The target is the damage-inducible protein YebG from Gammaproteobacteria.

Target sequence: MAVIVKYVVERNGVEKMTSTSKKEADAYDKMLDVADGLTDFISTSPLEIDDRLAEELALYLAQNSASLQVLLKGGQLKAAVETEEKTTKAKKTPKNTVEKEAA

Starting nanobody, numbered sequentially along the chain: QVQLVESGGGLVQPGRSLRLSCAASGYIFEDLIFAWYRQAPGKQRELVASITPLSSTNYADSVKGRFTISRDNGKNTVYLQMNSLKPEDTAVYYCNVNFFDYWGQGTQVTVSS

Folding the sequences together gives this model.
């Protein structure tokens, strides 16, 4: 039997997430903090938004914060199929010839 | 580390149904957005369906009315019910947890007479 270390993310006495990875737990904890902050920010708007919809929107934005930051800086998101153009040569490595890119 | 395991794929005739499962191990995922993607040979991976923590759903136009995504947080499992399957639904289906950008190994679905 081995010693197992678990990290628990908790809110108001409720366990939200348990992981053996501190990195995952910290990321989840931060995501929930961002969602809470976004919910509060939305509530400062004159818009009348149902509480459940506001919570879902805040969670969506928190889980996609990198994309949100690109938009806030005036950038554009790529289509879901080619969001990063990382379909470049990294996936296709022709071995015995110059890439062609070659790859 | 998050592990996602798809199951339920197979070979079926057109018009039949399959139910895919994706089990997430090692954590509770009720606050996360979950999605199914698919990739057919020679094509890029495409979104099929997604589901939010409060069970709001989104579907690709090509599967609306035929596929249903659902979640069972008690089992850390998300499902894709695929009805009225067509040959163009043939692909490897992947589950994804958007926040961590982790992917399962995929399950093959083949629709052929």
């Amino acid at each position: 039997m081995a010693v197992i270390v678990k990290y628990v993310v908790e809110r108001n006495g409720v366990e939200k997430m348990t992981s053996t990875s501190k990195k995952e737990a910290d990321a989840y904890d931060k995501m929930l903090d961002v969602a809470d902050g976004l919910t509060d920010f939305i509530s400062t708007s004159p818009l009348e938004i149902d509480d459940r919809l506001a919570e879902e929107l805040a969670l969506y934005l928190a889980q996609n914060s990198a994309s949100l930051q690109v938009l806030l800086k005036g950038g554009q998101l790529k289509a879901a199929v080619e969001t990063e153009e990382k379909t470049t040569k990294a996936k296709k490595t022709p071995k015995n010839t110059v890439e062609k890119e070659a790859a | 580390q998050v592990q996602l395991v798809e199951s339920g794929g197979g070979l079926v005739q057109p018009g039949r149904s399959l139910r895919l499962s994706c089990a997430a191990s090692g954590y509770i995922f009720e606050d996360l957005i979950f999605a199914w993607y698919r990739q057919a040979p020679g094509k890029q991976r495409e979104l099929v369906a997604s589901i939010t923590p409060l069970s709001s759903t989104n579907y690709a136009d090509s599967v609306k009315g035929r596929f249903t995504i659902s979640r069972d947080n008690g089992k850390n499992t998300v499902y894709l019910q695929m009805n009225s399957l067509k040959p163009e639904d043939t692909a490897v289906y992947y589950c994804n947890v958007n926040f961590f950008d982790y992917w399962g190994q995929g399950t093959q679905v083949t629709v052929s007479s």

All structures here are computed, as is every judgment of whether a substitution helps or hinders binding; nothing is measured.

## Candidate 1

Changing the binder's proline 53 to arginine and leucine 54 to phenylalanine, both in CDR2, raises predicted affinity. The pose shifts, and Phe54 lies against target Glu55 as well as Arg52 and Glu56, though the backbone hydrogen bond to Glu56 disappears. Arg53 retains proline's contact with target Leu59 but brings a positive charge near target Lys16, so the broad aromatic ring is the likelier benefit, although neither substitution is tested alone. This candidate becomes the reference, the design on which further substitutions are made until another outranks it.

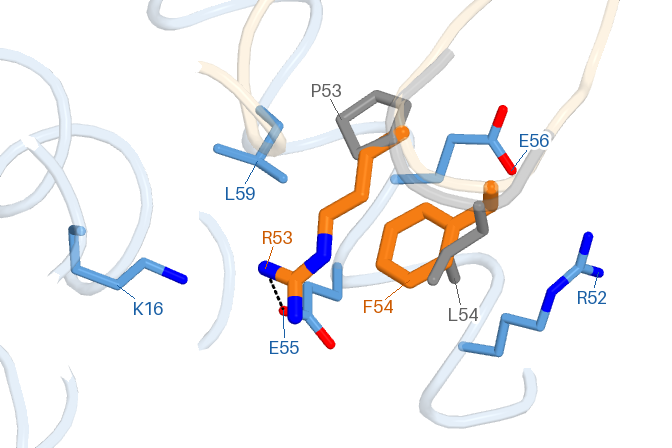
Proline 53 to arginine and leucine 54 to phenylalanine, with old side chains gray, new ones orange, and target Lys16, Arg52, Glu55, Glu56 and Leu59 blue. Throughout, dashed lines are the polar contacts of just the one model drawn; only those that persist from model to model count as bonds in the text.

## Candidate 2

Leucine 32 to proline in CDR1, with arginine 53 to asparagine, ranks far lower. In the reference, binder Leu32 rests against target Tyr28 and Gln63. Proline constrains the backbone and removes its amide hydrogen, which could distort this loop, but the candidate cannot be placed reliably enough to tell.

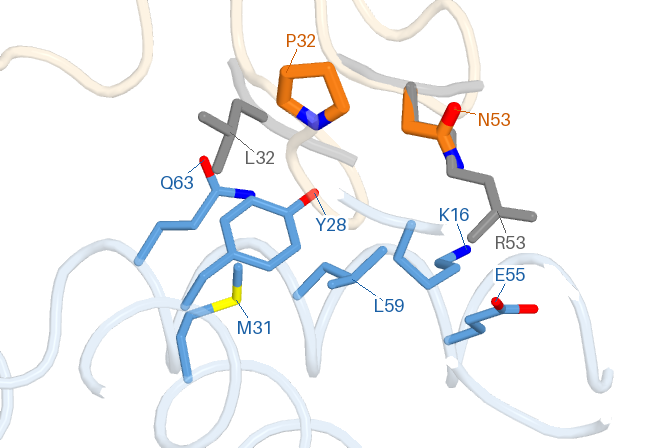
Leucine 32 to proline and arginine 53 to asparagine, overlaid on the reference pose near target Tyr28, Leu59 and Gln63.

## Candidate 3

Tyrosine 27 to arginine, aspartate 31 to lysine and phenylalanine 100 to serine produce a large predicted loss. No convincing complex emerges. Binder Asp31 normally forms a salt bridge with target Lys16 and a hydrogen bond with target Tyr28, so lysine probably turns attraction into repulsion. The other substitutions remove rings that cover target Thr18 and Ser19 (from position 27) and Met17, Glu24 and Tyr28 (from position 100).

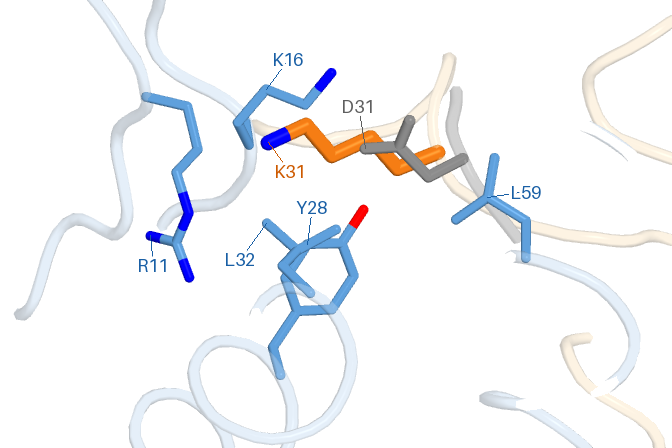
Aspartate 31 to lysine, overlaid on the reference pose beside target Lys16, Tyr28 and Leu32.

## Candidate 4

With tyrosine 27 to arginine, isoleucine 33 to leucine and arginine 53 to tryptophan, predicted affinity falls. In a shifted pose, Arg27 trades packing against target Thr18 and Ser19 for a hydrogen bond to the Glu15 backbone. Leu33 still meets target Tyr60 and keeps its backbone bond to Gln63, but no longer packs against that glutamine, while Trp53 stays on target Leu59. Lost packing may outweigh the new contacts.

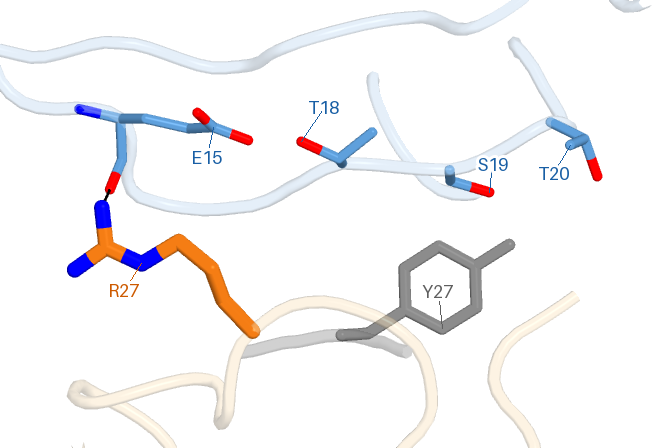
Tyrosine 27 to arginine, with target Glu15, Thr18, Ser19 and Thr20.

## Candidate 5

The calculation strongly disfavors leucine 32 to phenylalanine combined with tyrosine 102 to glutamate. The binding geometry is uncertain, but two causes are plausible. Phenylalanine may crowd the leucine's site beside target Tyr28 and Gln63. In CDR3, glutamate replaces a hydrogen-bond partner of target Glu24 with a like charge.

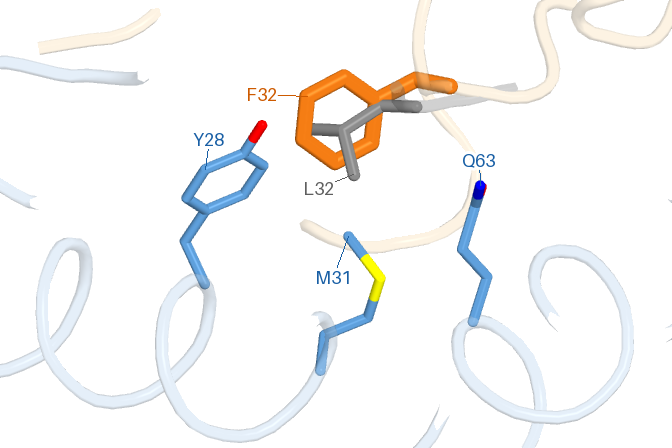
Leucine 32 to phenylalanine, with target Tyr28, Met31 and Gln63.

## Candidate 6

Isoleucine 28 to glutamate, together with tyrosine 102 to glutamate, is predicted to be very harmful. The model finds no dependable pose. Binder Ile28 only grazes target Lys16 and Met17, whereas Tyr102 hydrogen-bonds to target Glu24. Suspicion falls on Glu102, shared with the previous candidate, although it never appears alone.

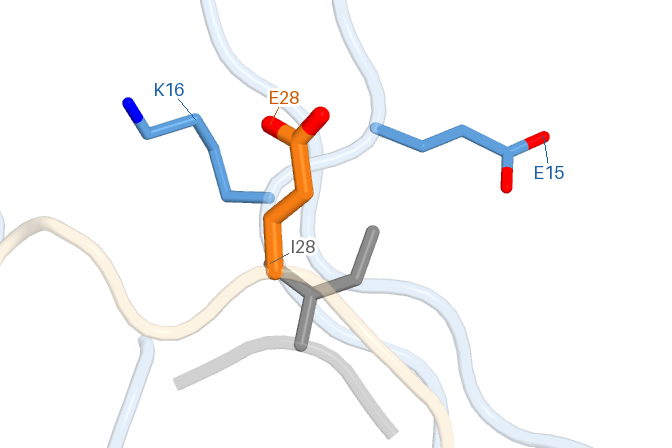
Isoleucine 28 to glutamate, near target Glu15 and Lys16.

## Candidate 7

Leucine 32 to phenylalanine, isoleucine 33 to threonine and phenylalanine 99 to isoleucine rank far below the reference. Between them, the original side chains cover target Ala27, Tyr28, Met31, Tyr60 and Gln63, and all converge on Gln63. Reshaping them together while making position 33 more polar probably spoils this fit, though there is no trustworthy complex to inspect.

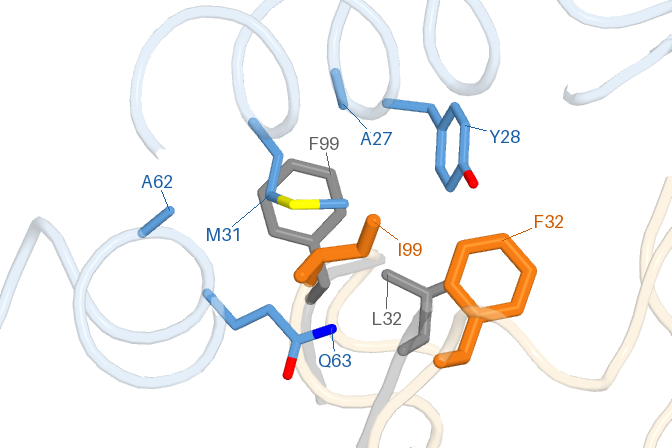
Phenylalanine 99 to isoleucine and leucine 32 to phenylalanine, with target Ala27, Tyr28, Met31 and Gln63.

## Candidate 8

Aspartate 31 to asparagine, arginine 53 to glycine and serine 56 to aspartate make predicted affinity fall steeply. The pose is unresolved, so the clues come from the reference. Neutral Asn31 cannot preserve the salt bridge to target Lys16, and Asp56 puts an acid where serine hydrogen-bonds to target Glu56. Glycine may also loosen CDR2.

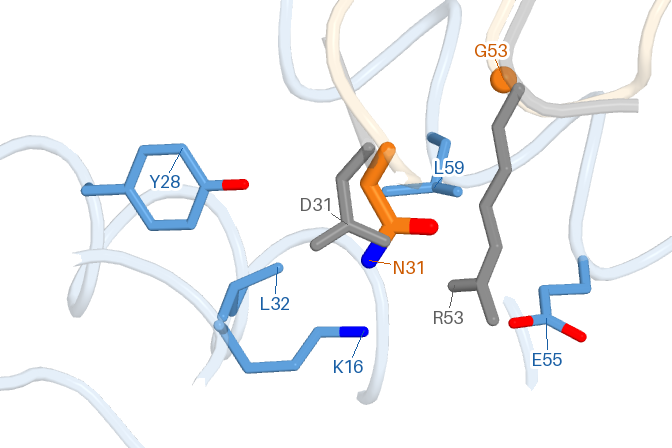
Aspartate 31 to asparagine and arginine 53 to glycine, overlaid on the reference pose near target Lys16, Tyr28 and Leu59.

## Candidate 9

Arginine 53 to alanine, with aspartate 101 to asparagine, is favored by the calculation and becomes the reference. Alanine gives up most of the contact with target Leu59 but removes the positive charge near target Lys16. Binder position 101 has no persistent target contact before or after. Relief of repulsion is thus a reasonable explanation, though an indirect contribution from Asn101 remains possible.

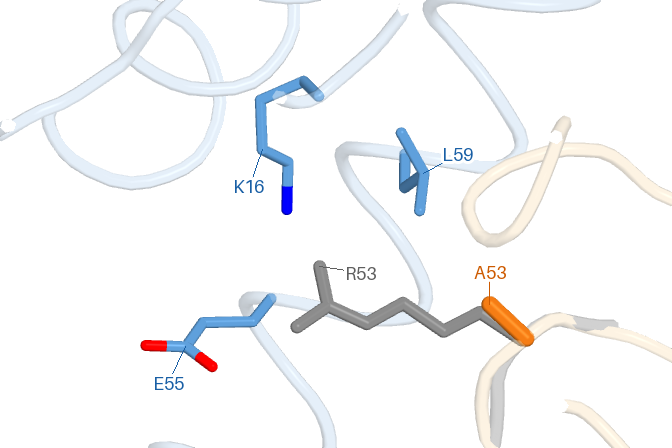
Arginine 53 to alanine, with target Lys16, Glu55 and Leu59.

## Candidate 10

Isoleucine 28 to aspartate and asparagine 98 to arginine bring a large predicted loss. The original residues merely brush target Lys16 and Asn64, respectively, and the candidate has no reliable placement. The contacts do not explain so great an effect.

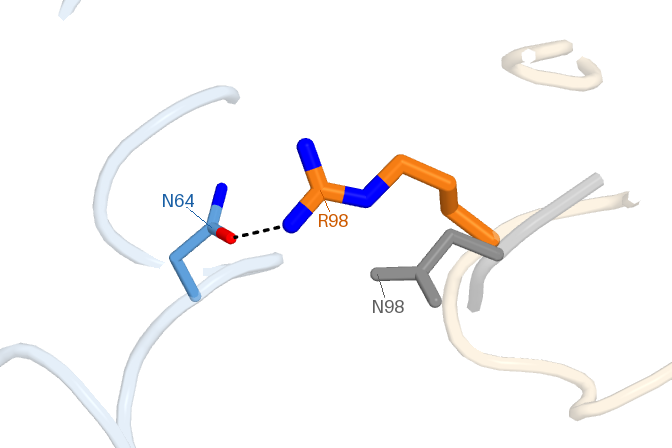
Asparagine 98 to arginine, beside target Asn64.

## Candidate 11

Changing phenylalanine 54 to tyrosine and phenylalanine 100 to tryptophan ranks much lower. Binder Phe54 lies across target Arg52, Glu55 and Glu56, and Phe100 against target Glu24 and Tyr28. Both replacements remain aromatic, yet no credible pose results, suggesting that at least one site has little tolerance for added bulk or polarity.

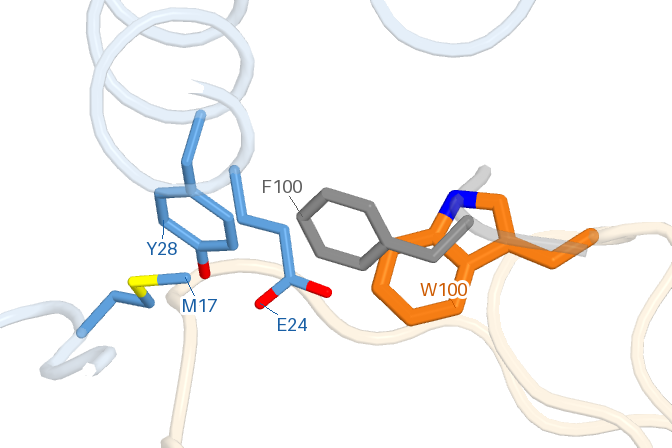
Phenylalanine 100 to tryptophan, overlaid on the reference pose with target Met17, Glu24 and Tyr28.

## Candidate 12

Phenylalanine 54 to methionine, serine 56 to lysine and phenylalanine 99 to tryptophan are strongly disfavored by the calculation. CDR2 loses both its aromatic ring and the serine that hydrogen-bonds to target Glu56. Tryptophan may also be too large for the place Phe99 occupies among target Ala27, Met31 and Gln63. The complex is too uncertain to separate these causes.

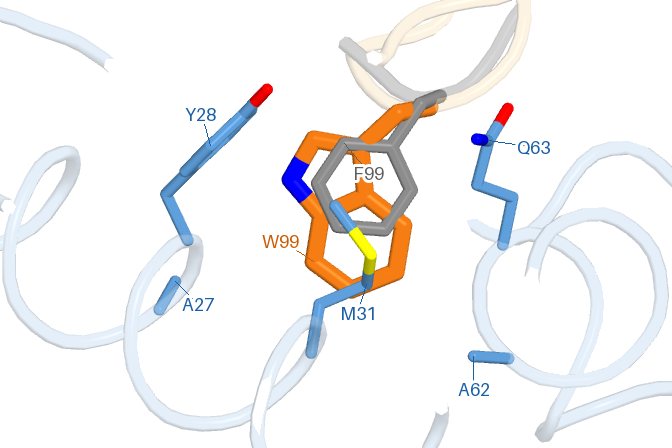
Phenylalanine 99 to tryptophan, with target Ala27, Tyr28, Met31 and Gln63.

## Candidate 13

Isoleucine 28 to phenylalanine, threonine 52 to leucine and phenylalanine 99 to leucine give a predicted gain, and all pass into the reference. Leu52 exchanges threonine's hydrogen bond to target Glu56 for packing against Glu56 and Tyr60. Even a glutamate offers nonpolar surface along its carbon chain. Leu99 keeps target Met31 and Gln63 and meets Tyr28 in place of Ala27, while binder Phe100 loses contact with that tyrosine.

Phe28 only skims the target, but its neighbor Phe29 now rests on target Met17, and binder Glu30 pairs with target Lys16. The Phe54 backbone also gains a hydrogen bond to target Glu56. The benefit may therefore be spread over several loops.

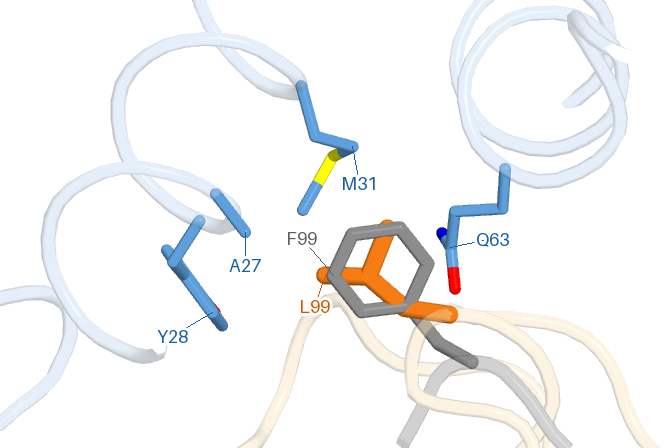
Phenylalanine 99 to leucine, with target Ala27, Tyr28, Met31 and Gln63.

## Candidate 14

Phenylalanine 28 to methionine, with alanine 53 to glutamate, ranks lower. Both positions go from glancing to closer contact: Met28 lies against target Met17, and Glu53 forms a salt bridge with target Arg52. However, Glu53 also approaches the negative target Glu56, and binder Asp31, Leu52 and Phe54 lose packing against target Tyr28, Tyr60 and Arg52, respectively. The new contacts apparently fail to repay these costs.

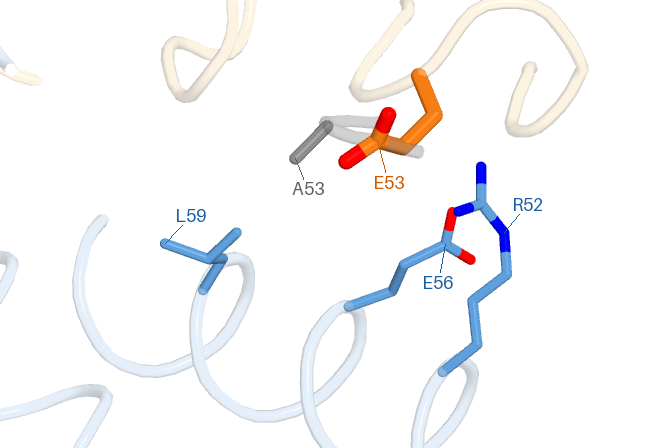
Alanine 53 to glutamate, with target Arg52, Glu56 and Leu59.

## Candidate 15

Leucine 52 to threonine, asparagine 98 to glutamine and leucine 99 to phenylalanine are predicted to be harmful. The restored Thr52 and Phe99 resume their earlier contacts, and the longer Gln98 reaches target Asn64 with a hydrogen bond. Meanwhile, the backbone of binder residues 54 to 56 loses its hydrogen bonds to target Glu56. This suggests that one or both leucines help seat CDR2 around that glutamate, although Gln98 complicates the comparison.

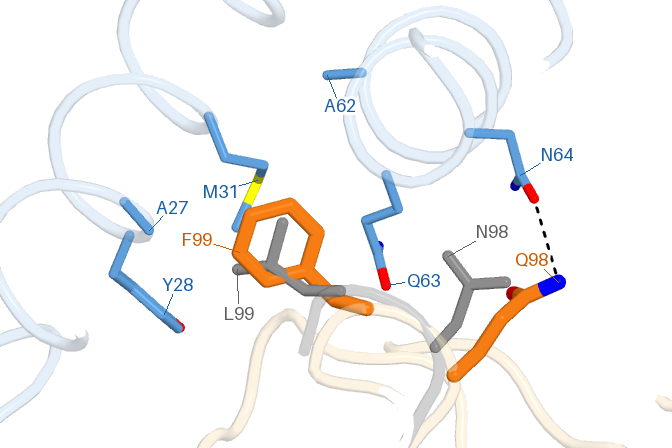
Leucine 99 to phenylalanine and asparagine 98 to glutamine, with target Ala27, Met31, Gln63 and Asn64.

## Candidate 16

With serine 56 to lysine and asparagine 98 to aspartate, predicted affinity falls sharply. Serine hydrogen-bonds to target Glu56 through both backbone and side chain, whereas lysine scarcely meets it despite the opposite charge. Asp98 gains a hydrogen bond to target Asn64, but the pose shifts, separating binder Phe54 from target Leu59 and breaking the Ser55 backbone bond to Glu56. Hydrogen-bond geometry seems to matter more here than complementary charge.

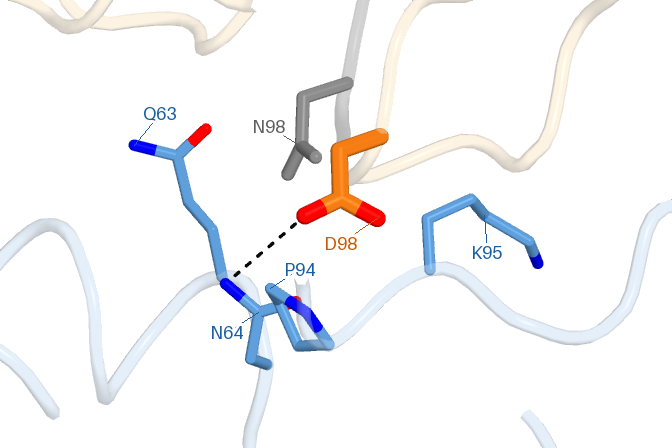
Asparagine 98 to aspartate, near target Gln63 and Asn64.

## Candidate 17

Glutamate 30 to aspartate and isoleucine 33 to aspartate rank far lower. No dependable pose is found. The shorter acid at position 30 may struggle to keep the salt bridge to target Lys16. Probably more costly, Asp33 puts a charge that needs water where isoleucine lies against target Tyr60 and Gln63.

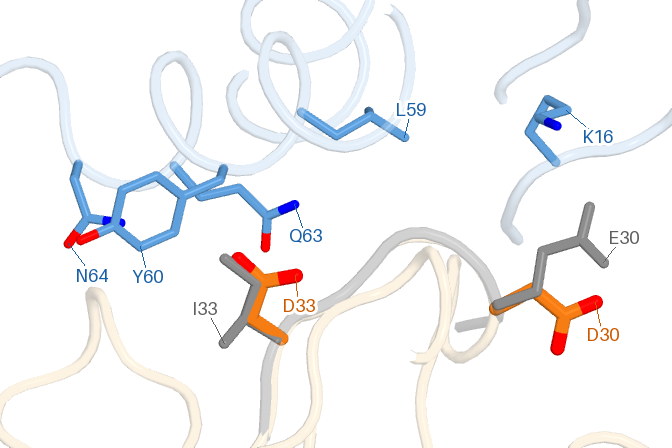
Isoleucine 33 to aspartate and glutamate 30 to aspartate, overlaid on the reference pose with target Lys16, Tyr60 and Gln63.

## Candidate 18

Phenylalanine 29 to tryptophan, with leucine 32 to serine, gives a predicted loss. Trp29 loses the contact with target Met17 and finds no lasting substitute, while the small, polar Ser32 only grazes target Tyr28 and Gln63. The binder shifts, with Phe100 reaching target Ala27 and Leu99 leaving target Met31. Reduced hydrophobic packing is the likely cause.

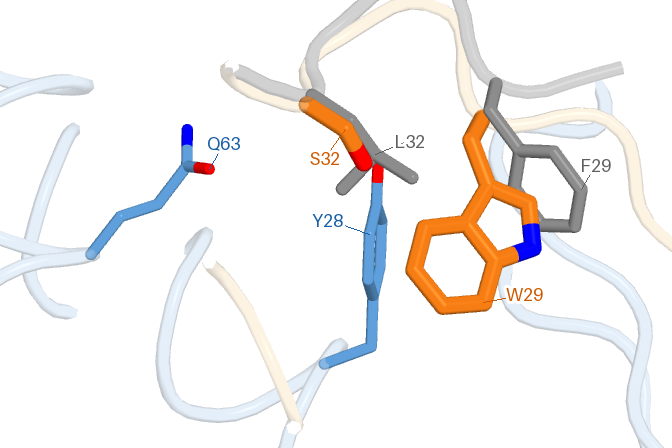
Phenylalanine 29 to tryptophan and leucine 32 to serine, with the reference binder overlaid on the new pose near target Tyr28 and Gln63.

## Candidate 19

Phenylalanine 28 to tryptophan and phenylalanine 54 to aspartate are heavily disfavored by the calculation, which cannot place the binder with confidence. Phe28 is peripheral, but Phe54 spans target Arg52, Glu55, Glu56 and Leu59. Aspartate would remove that broad contact and set a negative charge beside the glutamates, making it the more probable cause.

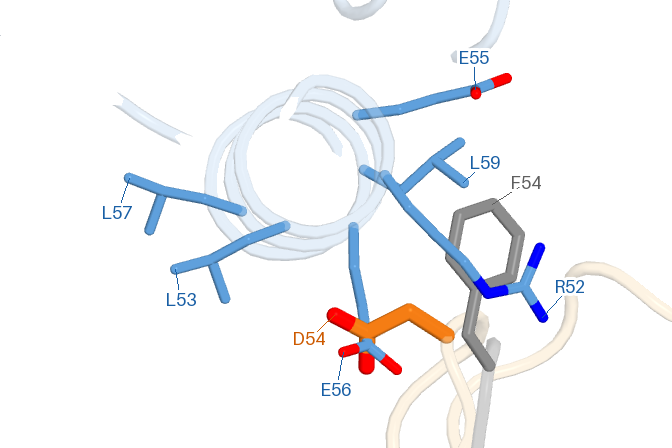
Phenylalanine 54 to aspartate, overlaid on the reference pose with target Arg52, Glu55, Glu56 and Leu59.

## What the predictions favor

Candidate 13 is the best design overall and ranks far above the start, with a moderately confident predicted interface. It carries Phe28, Leu52, Ala53, Phe54, Leu99 and Asn101.

Final sequence: QVQLVESGGGLVQPGRSLRLSCAASGYFFEDLIFAWYRQAPGKQRELVASILAFSSTNYADSVKGRFTISRDNGKNTVYLQMNSLKPEDTAVYYCNVNLFNYWGQGTQVTVSS

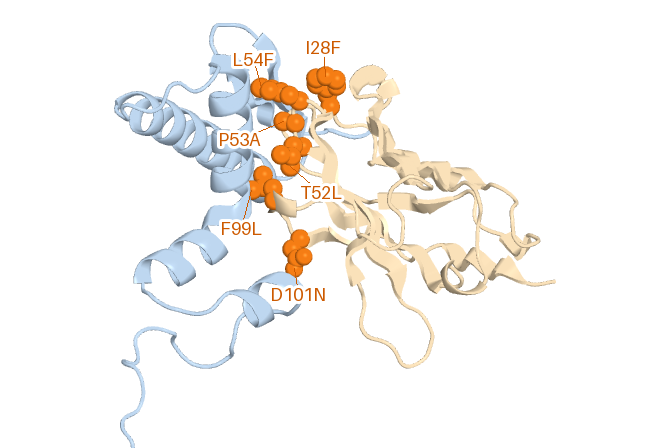
The whole final complex, with the target pale blue, the binder pale orange, and side chains that differ from the start as orange spheres.

In CDR1, the predictions favor acids at positions 30 and 31 facing target Lys16. Around them belong hydrophobic side chains: Phe29 against target Met17, Leu32 against target Tyr28, and Ile33 against target Tyr60 and Gln63. Binder Tyr27 extends this surface over target Thr18 and Ser19.

In CDR2, they favor surrounding target Glu56 with backbone hydrogen bonds and a small hydroxyl side chain at position 56, flanked by leucine at 52 and phenylalanine at 54, with a small, uncharged alanine between them. In CDR3, the preferred design has leucine at 99 against target Tyr28, Met31 and Gln63, and the aromatic Phe100 and Tyr102 beside target Glu24.

Because every candidate combines substitutions, these preferences are inferences. The predictions argue against positive charge near target Lys16, acids near target Glu24, Glu55 or Glu56, polar residues at binder positions 32 and 33, and larger rings at sites already well packed. They also disfavor gaining a salt bridge or hydrogen bond at the expense of existing packing or the backbone bonds to target Glu56.